Researcher: The target is a DUF3343 domain-containing protein from a Christensenellaceae bacterium: MKEELSLVIAFDATSDAFAAEDVFRQNGLSGRLIPLPESISAGCGLAWRAESNLEKELTDALKSIDITSAHIYYLIL

The starting design is an 88-residue minibinder: QNADFDEDFFPSDEKFRIFLIQHAIFRSALAALKSGSISPEEALKNAERRIREEFKDSPKAEEALRQLKKFFKRIARERERRKKKKKQ

Backbone model:
């Protein structure tokens, strides 16, 4: 089994998570919403899981819609 | 369907179902706004009605309504920002 780091973005609010999903899909950025991993104790219960090399693209997209409360983690899931 | 959630990471069917319902309501409201078929106020009222129908007396209903209003407020800000950039 291959163990790889995933980029996980935790959101403070579900409205932010759904808005983020929309902008990511509009920009063709891969990933999926997941429940907030138990190793992360803050947030609204939703996170975005993506490949670890997409941090700049994902953060640029979030900035374009003024999401400033997202927290980025690298986890093996 | 096109599951927008990674089902392997949802440990509870009820938690997963709740997020699917919220997601469906939010996506439907967004599609209606993008189509221009109804006003933002109508789209918000329709989504609020669906949340109350699906969540009823659950404390999750009030949180879902709060998040819906924040979502629409963000959309309004983004539409105003785009209008200003378009006219320049």
């Amino acid at each position: 089994m291959k163990e790889e780091l995933s980029l996980v973005i935790a959101f403070d609010a579900t409205s932010d998570a759904f808005a983020a999903e929309d902008v990511f899909r509009q920009n063709g950025l891969s990933g999926r919403l997941i429940p907030l991993p138990e190793s992360i104790s803050a947030g609204c219960g939703l996170a975005w899981r993506a490949e670890s090399n997409l941090e700049k693209e994902l953060t640029d997209a979030l900035k374009s819609i003024d999401i400033t409360s997202a927290h980025i983690y690298y986890l093996i899931l | 369907q096109n599951a927008d959630f990674d089902e392997d990471f949802f440990p509870s069917d009820e938690k997963f179902r709740i997020f699917l319902i919220q997601h469906a309501i939010f996506r439907s409201a967004l599609a209606a706004l993008k189509s221009g078929s109804i006003s933002p106020e109508e789209a918000l009222k329709n989504a609020e009605r669906r949340i109350r129908e699906e969540f009823k007396d659950s404390p999750k209903a009030e949180e879902a309504l709060r998040q819906l209003k924040k979502f629409f407020k963000r959309i309004a800000r983004e539409r105003e920002r785009r209008k200003k950039k378009k006219k320049q």

How does it sit?

Modeller: The binder's first helix lies across target Phe18, Glu21 and Asp22. Its third runs from target Thr14 and Ser15 to Ile65 and Asp66, and its N-terminal loop reaches target Leu33 through Pro35. All structures and binding effects here are computed, and would need confirming by experiment.

Researcher: Binder Asp6, in that loop, forms a salt bridge with target Arg49. Does the swap Asp6Glu damage binding?

Modeller: No, predicted binding improves, and this variant becomes the parent. Glu6 has no steady contact, but binder Lys15 gains a hydrogen bond to the backbone of target Leu36, and binder Phe19 replaces Phe5 against target Leu33. That rearrangement may outweigh the lost bridge.

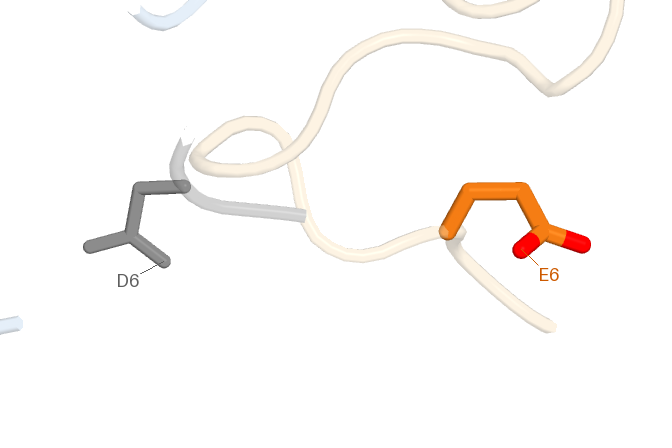
Asp6Glu, with the old binder laid onto the new pose and no target residue near enough to draw; close-ups show old side chains gray, new ones orange and target residues blue. In every panel, a dashed line is a polar contact in that particular model; only those that persist from model to model count as bonds in the text.

Researcher: Gln67, in the third helix, hydrogen-bonds to the backbones and side chains of target Thr14 and Ser15. How does Gln67Ser stack up against the parent?

Modeller: Far behind in predicted binding, with no reliable pose. Serine is probably too short to span that network.

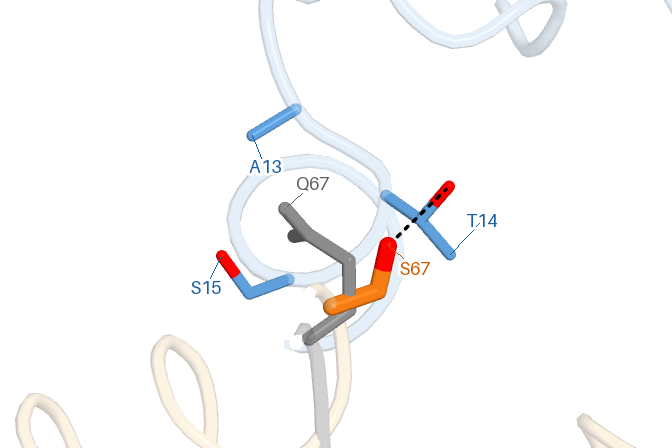
Gln67Ser beside target Ala13, Thr14 and Ser15.

Researcher: Loop residue Asp8 has no steady target contact. Does Asp8Leu weaken or strengthen the association?

Modeller: It is predicted to weaken it greatly, leaving the placement uncertain. The contacts don't explain why.

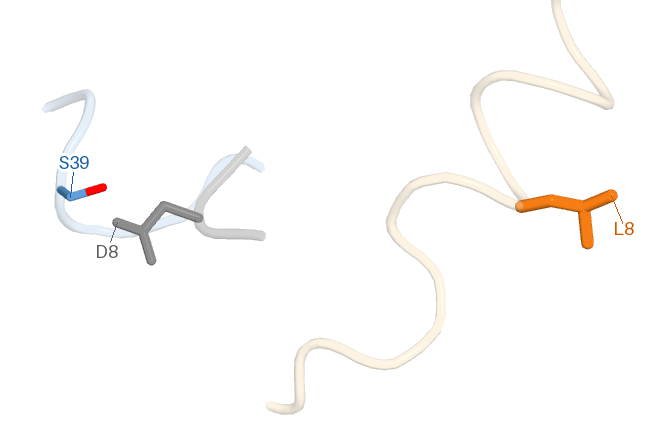
Asp8Leu near target Ser39, laid onto the parent's pose.

Researcher: Arg81, late in the third helix, pairs with target Asp66. Does Arg81Leu hurt binding?

Modeller: Yes, modelled binding suffers. Leucine makes no lasting contact, and losing the charge pair is the likely cost.

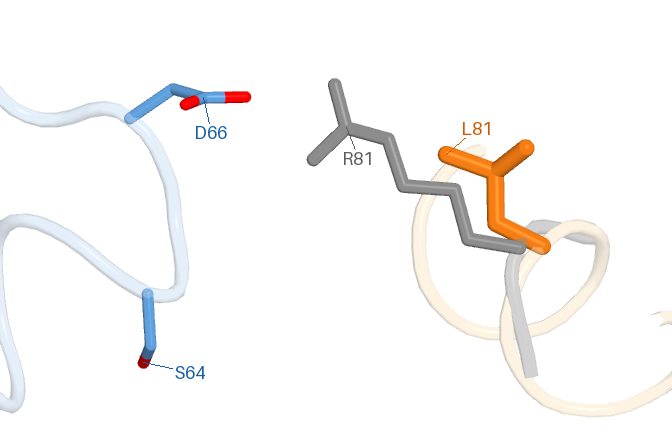
Arg81Leu beside target Ser64 and Asp66.

Researcher: Nearby Glu78 rests on target Ile65, close to the similarly charged Asp66. How does Glu78Asp compare?

Modeller: It falls far behind in the predictions. Asp78 only grazes Ile65, although binder Gln67 gains contact with target Ala13. The shorter side chain seems to sacrifice packing while keeping the negative charge.

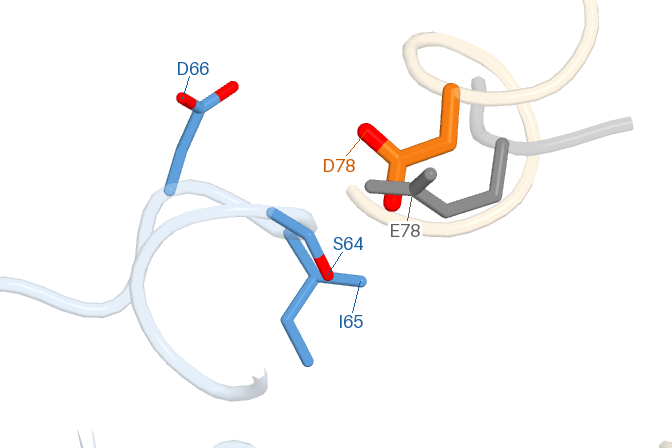
Glu78Asp beside target Ser64, Ile65 and Asp66.

Researcher: Gln22, in the first helix, lies against target Phe18. Does Gln22Arg loosen or tighten binding?

Modeller: It loosens predicted binding sharply, and no dependable pose emerges. A long, charged side chain may fit poorly beside that aromatic ring.

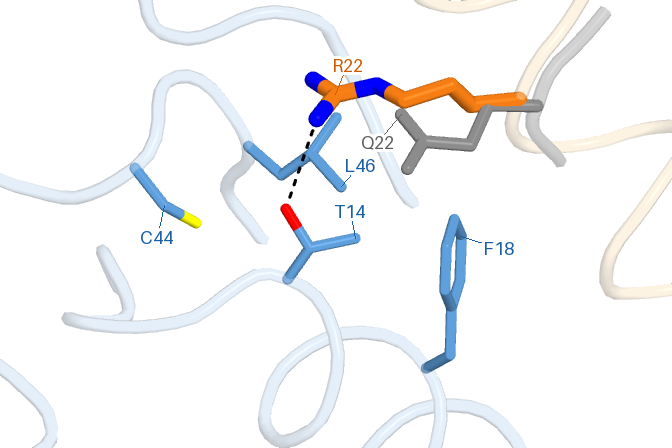
Gln22Arg among target Thr14, Phe18, Cys44 and Leu46.

Researcher: Phe16, in the same helix, sits on target Pro35. Is Phe16Leu harmful?

Modeller: Yes, computed binding suffers badly. Leu16 has no steady contact, binder Phe19 leaves Pro35, and binder Lys15 loses its backbone bond. Aromatic rings stack well on proline, so the ring probably supports this whole patch.

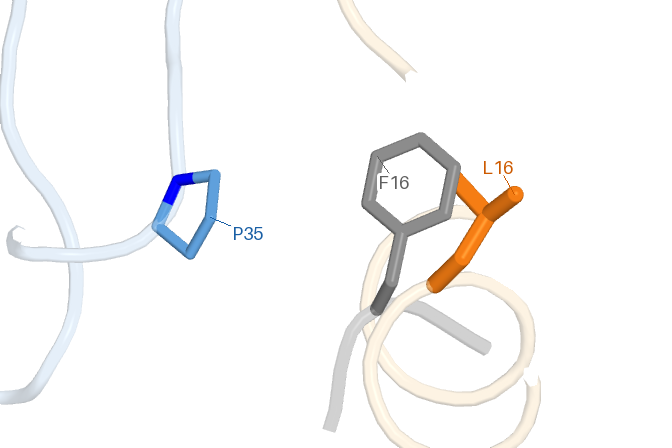
Phe16Leu beside target Pro35.

Researcher: Arg27, also in the first helix, just brushes target Arg25. Where does Arg27Lys stand against the parent?

Modeller: Far behind, by prediction. Lys27 holds no contact, and hydrogen bonds vanish from binder Lys15 to target Leu36 and from binder Gln67 to target Thr14. Charge alone seems insufficient, though arginine's faint contact hardly explains such a loss.

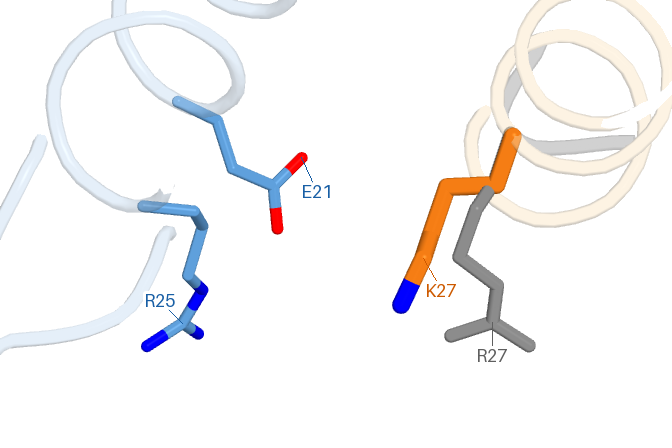
Arg27Lys beside target Glu21 and Arg25.

Researcher: In the parent, loop residue Phe9 lies against target Ile40 and Leu77. Does Phe9Ile weaken or strengthen binding?

Modeller: It weakens predicted binding. Ile9 keeps neither contact, and binder Lys15 again loses its bond. Isoleucine is hydrophobic too, but probably lacks the ring's reach.

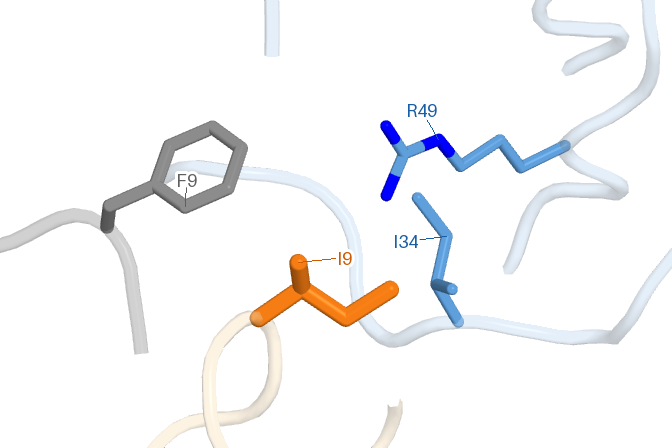
Phe9Ile near target Ile34 and Arg49, with the old binder laid onto the new pose.

Researcher: Back to Arg81 and its salt bridge with target Asp66. Does Arg81Glu damage binding?

Modeller: Severely, in the predictions, with no trustworthy pose. Leucine only removed the attraction, whereas glutamate presumably adds repulsion.

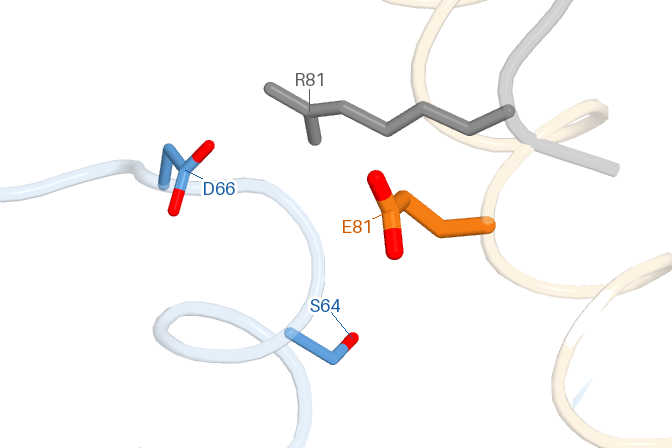
Arg81Glu beside target Ser64 and Asp66.

Researcher: Lys70, in the third helix, lightly touches target Ala13 and Ser15. How does Lys70Val measure up?

Modeller: Its predicted binding is far poorer, and its placement is unresolved. Such light contacts don't account for that, though valine's branched side chain may unsettle the helix.

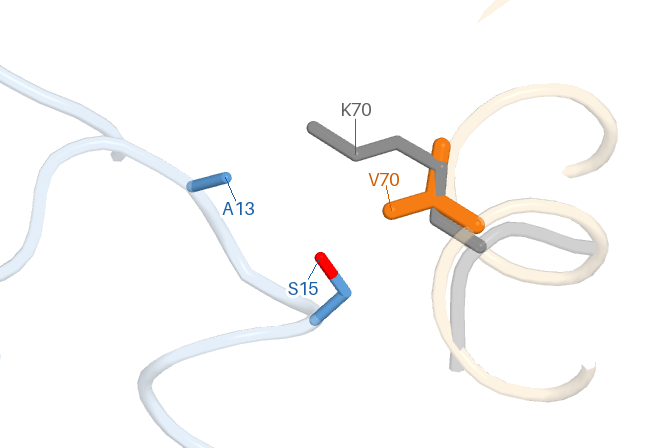
Lys70Val beside target Ala13 and Ser15.

Researcher: Take Phe9Gln, Gln67Tyr and Lys70Ser together. The old residues meet target Ile40 and Leu77, Thr14 and Ser15, and, faintly, Ala13 and Ser15, respectively. Is the association weaker or stronger?

Modeller: Much weaker, as modelled, with no convincing pose. Both hydrophobic packing and hydrogen bonding are plausibly disrupted, but no single swap can be blamed.

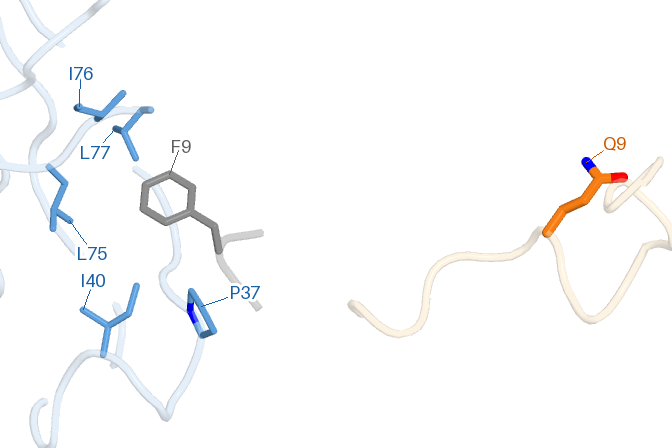
Phe9Gln near target Pro37, Ile40, Leu75, Ile76 and Leu77, laid onto the parent's pose.

Researcher: His23, in the first helix, nestles against target Phe18 and Glu21 and hydrogen-bonds to the latter. Does His23Tyr impair binding?

Modeller: Yes, predicted binding declines. Tyr23 keeps the bond and the Phe18 contact and reaches target Leu33, while binder Phe19 gains target Ile34. However, binder Gln22 leaves Phe18 and binder Gln67 loses a bond to target Thr14. The larger ring may displace its neighbours.

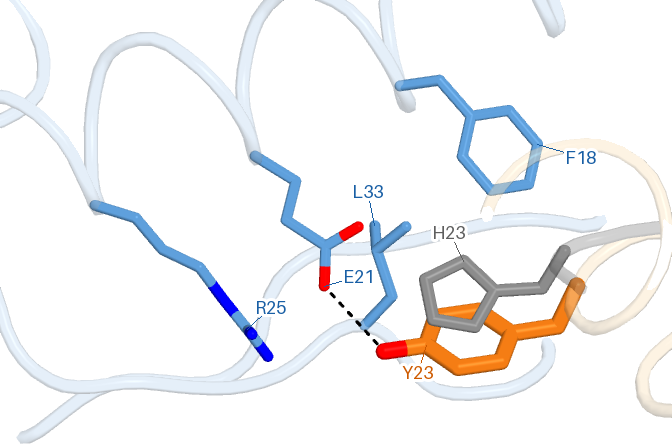
His23Tyr among target Phe18, Glu21, Arg25 and Leu33.

Researcher: Returning to Gln67 and its bonds with target Thr14 and Ser15, how does Gln67Asp stack up?

Modeller: Far behind the parent in computed binding, without a settled pose. Like serine, aspartate is shorter, and it lacks glutamine's hydrogen-donating amide. Both reach and bonding pattern probably matter.

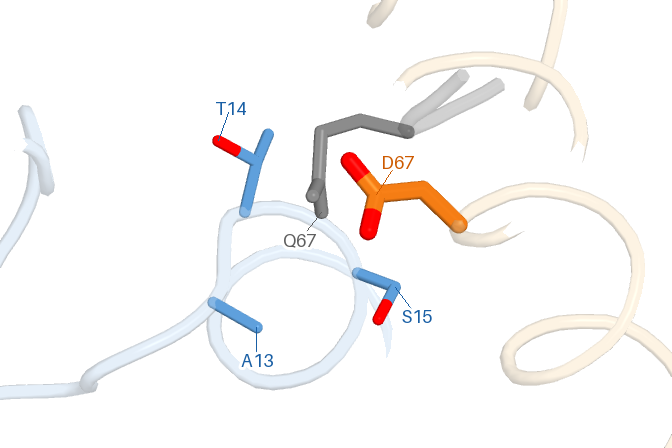
Gln67Asp beside target Ala13, Thr14 and Ser15.

Researcher: Asp8 has no steady partner, first-helix Phe26 lies on target Phe18, and third-helix Arg82 hydrogen-bonds to target Gln26. Do Asp8Lys, Phe26Ile and Arg82Trp together weaken or strengthen binding?

Modeller: They weaken predicted binding greatly, and no reliable pose remains. Losing the aromatic pairing could contribute, but so could either other swap.

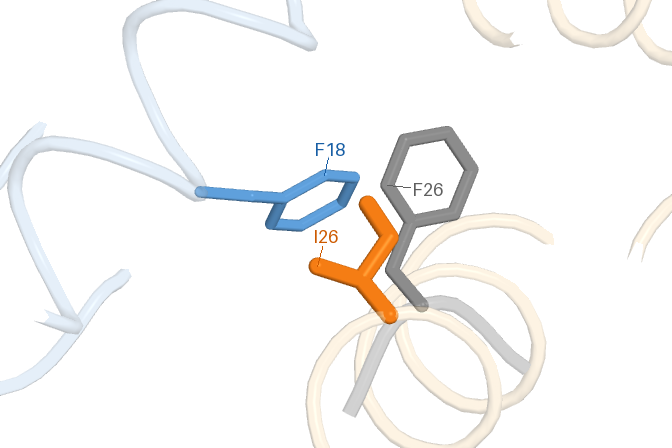
Phe26Ile beside target Phe18, laid onto the parent's pose.

Researcher: Consider Glu78 again, touching target Ile65 near Asp66. Does Glu78Ile damage binding?

Modeller: No, predicted binding improves, and this becomes the parent. Ile78 stays against Ile65 without placing a negative charge near Asp66. Together with the aspartate result, that suggests the site favors hydrophobic bulk.

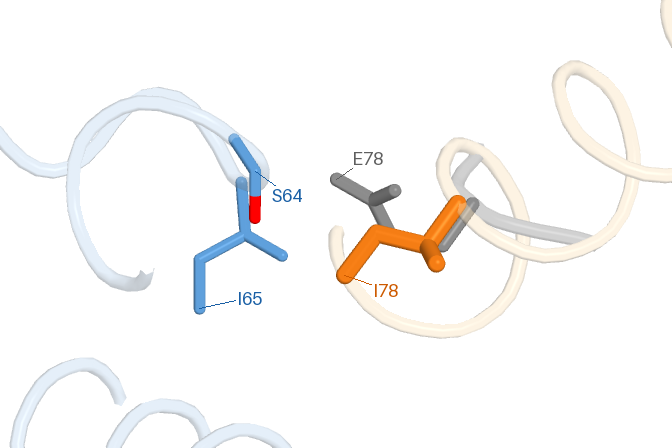
Glu78Ile beside target Ser64 and Ile65.

Researcher: Phe16 sits on target Pro35, third-helix Phe71 on target Ser15, Phe18 and Ala19, and Ile78 on target Ile65. How does combining Phe16Trp, Phe71Leu and Ile78Leu compare with the new parent?

Modeller: It comes out ahead in predicted binding, and all three are kept. Trp16 covers target Ile34 as well as Pro35, while both leucines retain their predecessors' partners. Binder Phe26 also gains target Thr14, and binder Lys34 now packs against target Asp22. The broader ring may help, but the swaps' contributions can't be separated.

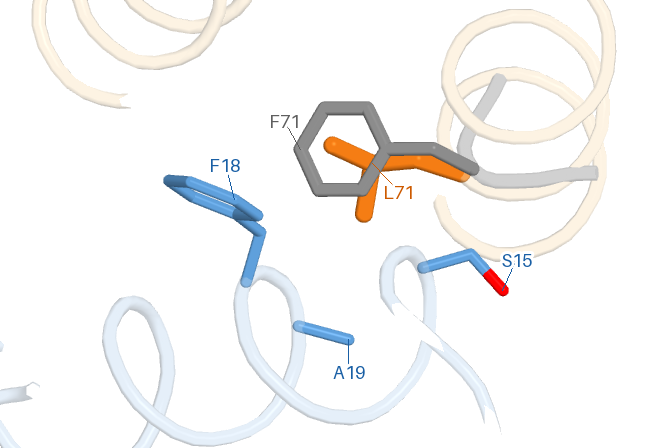
Phe71Leu beside target Ser15, Phe18 and Ala19.

Researcher: Which design is best overall?

Modeller: That one, carrying Asp6Glu, Phe16Trp, Phe71Leu and Glu78Leu relative to the start. Its predicted binding is far better than the starting design's, and its interface is modelled with confidence: QNADFEEDFFPSDEKWRIFLIQHAIFRSALAALKSGSISPEEALKNAERRIREEFKDSPKAEEALRQLKKLFKRIARLRERRKKKKKQ

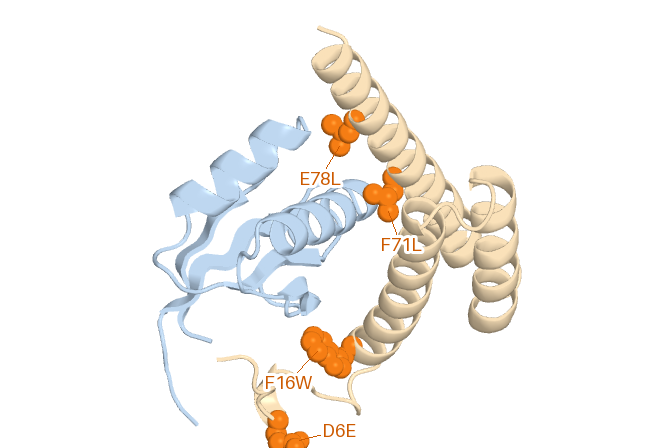
The final complex, with the target pale blue, the binder pale orange and side chains that differ from the start as orange spheres.

Researcher: What does this target want from a binder?

Modeller: The predictions favor hydrophobic cover on three patches. Target Leu33 through Pro35 takes aromatics at binder positions 16 and 19. Target Phe18 is surrounded by binder His23, Phe26 and Leu71. Target Ile65 suits isoleucine or leucine at 78.

Around these, they favor polar side chains with the right reach and charge. Binder Gln67 bonds to target Thr14 and Ser15, and binder Lys15 to the backbone of target Leu36. The target's acids get positive partners: binder Arg74 for Asp16, Arg27 for Glu21, Lys34 for Asp22, and Arg77 and Arg81 for Asp66.

They argue against acids near target Asp66, shortening binder Gln67, removing the rings at 9 or 16, and putting arginine at 22 or tyrosine at 23. Binder Asp8, Arg27 and Lys70 also warrant care, since replacing each sharply lowers predicted binding despite little or no contact in the parent.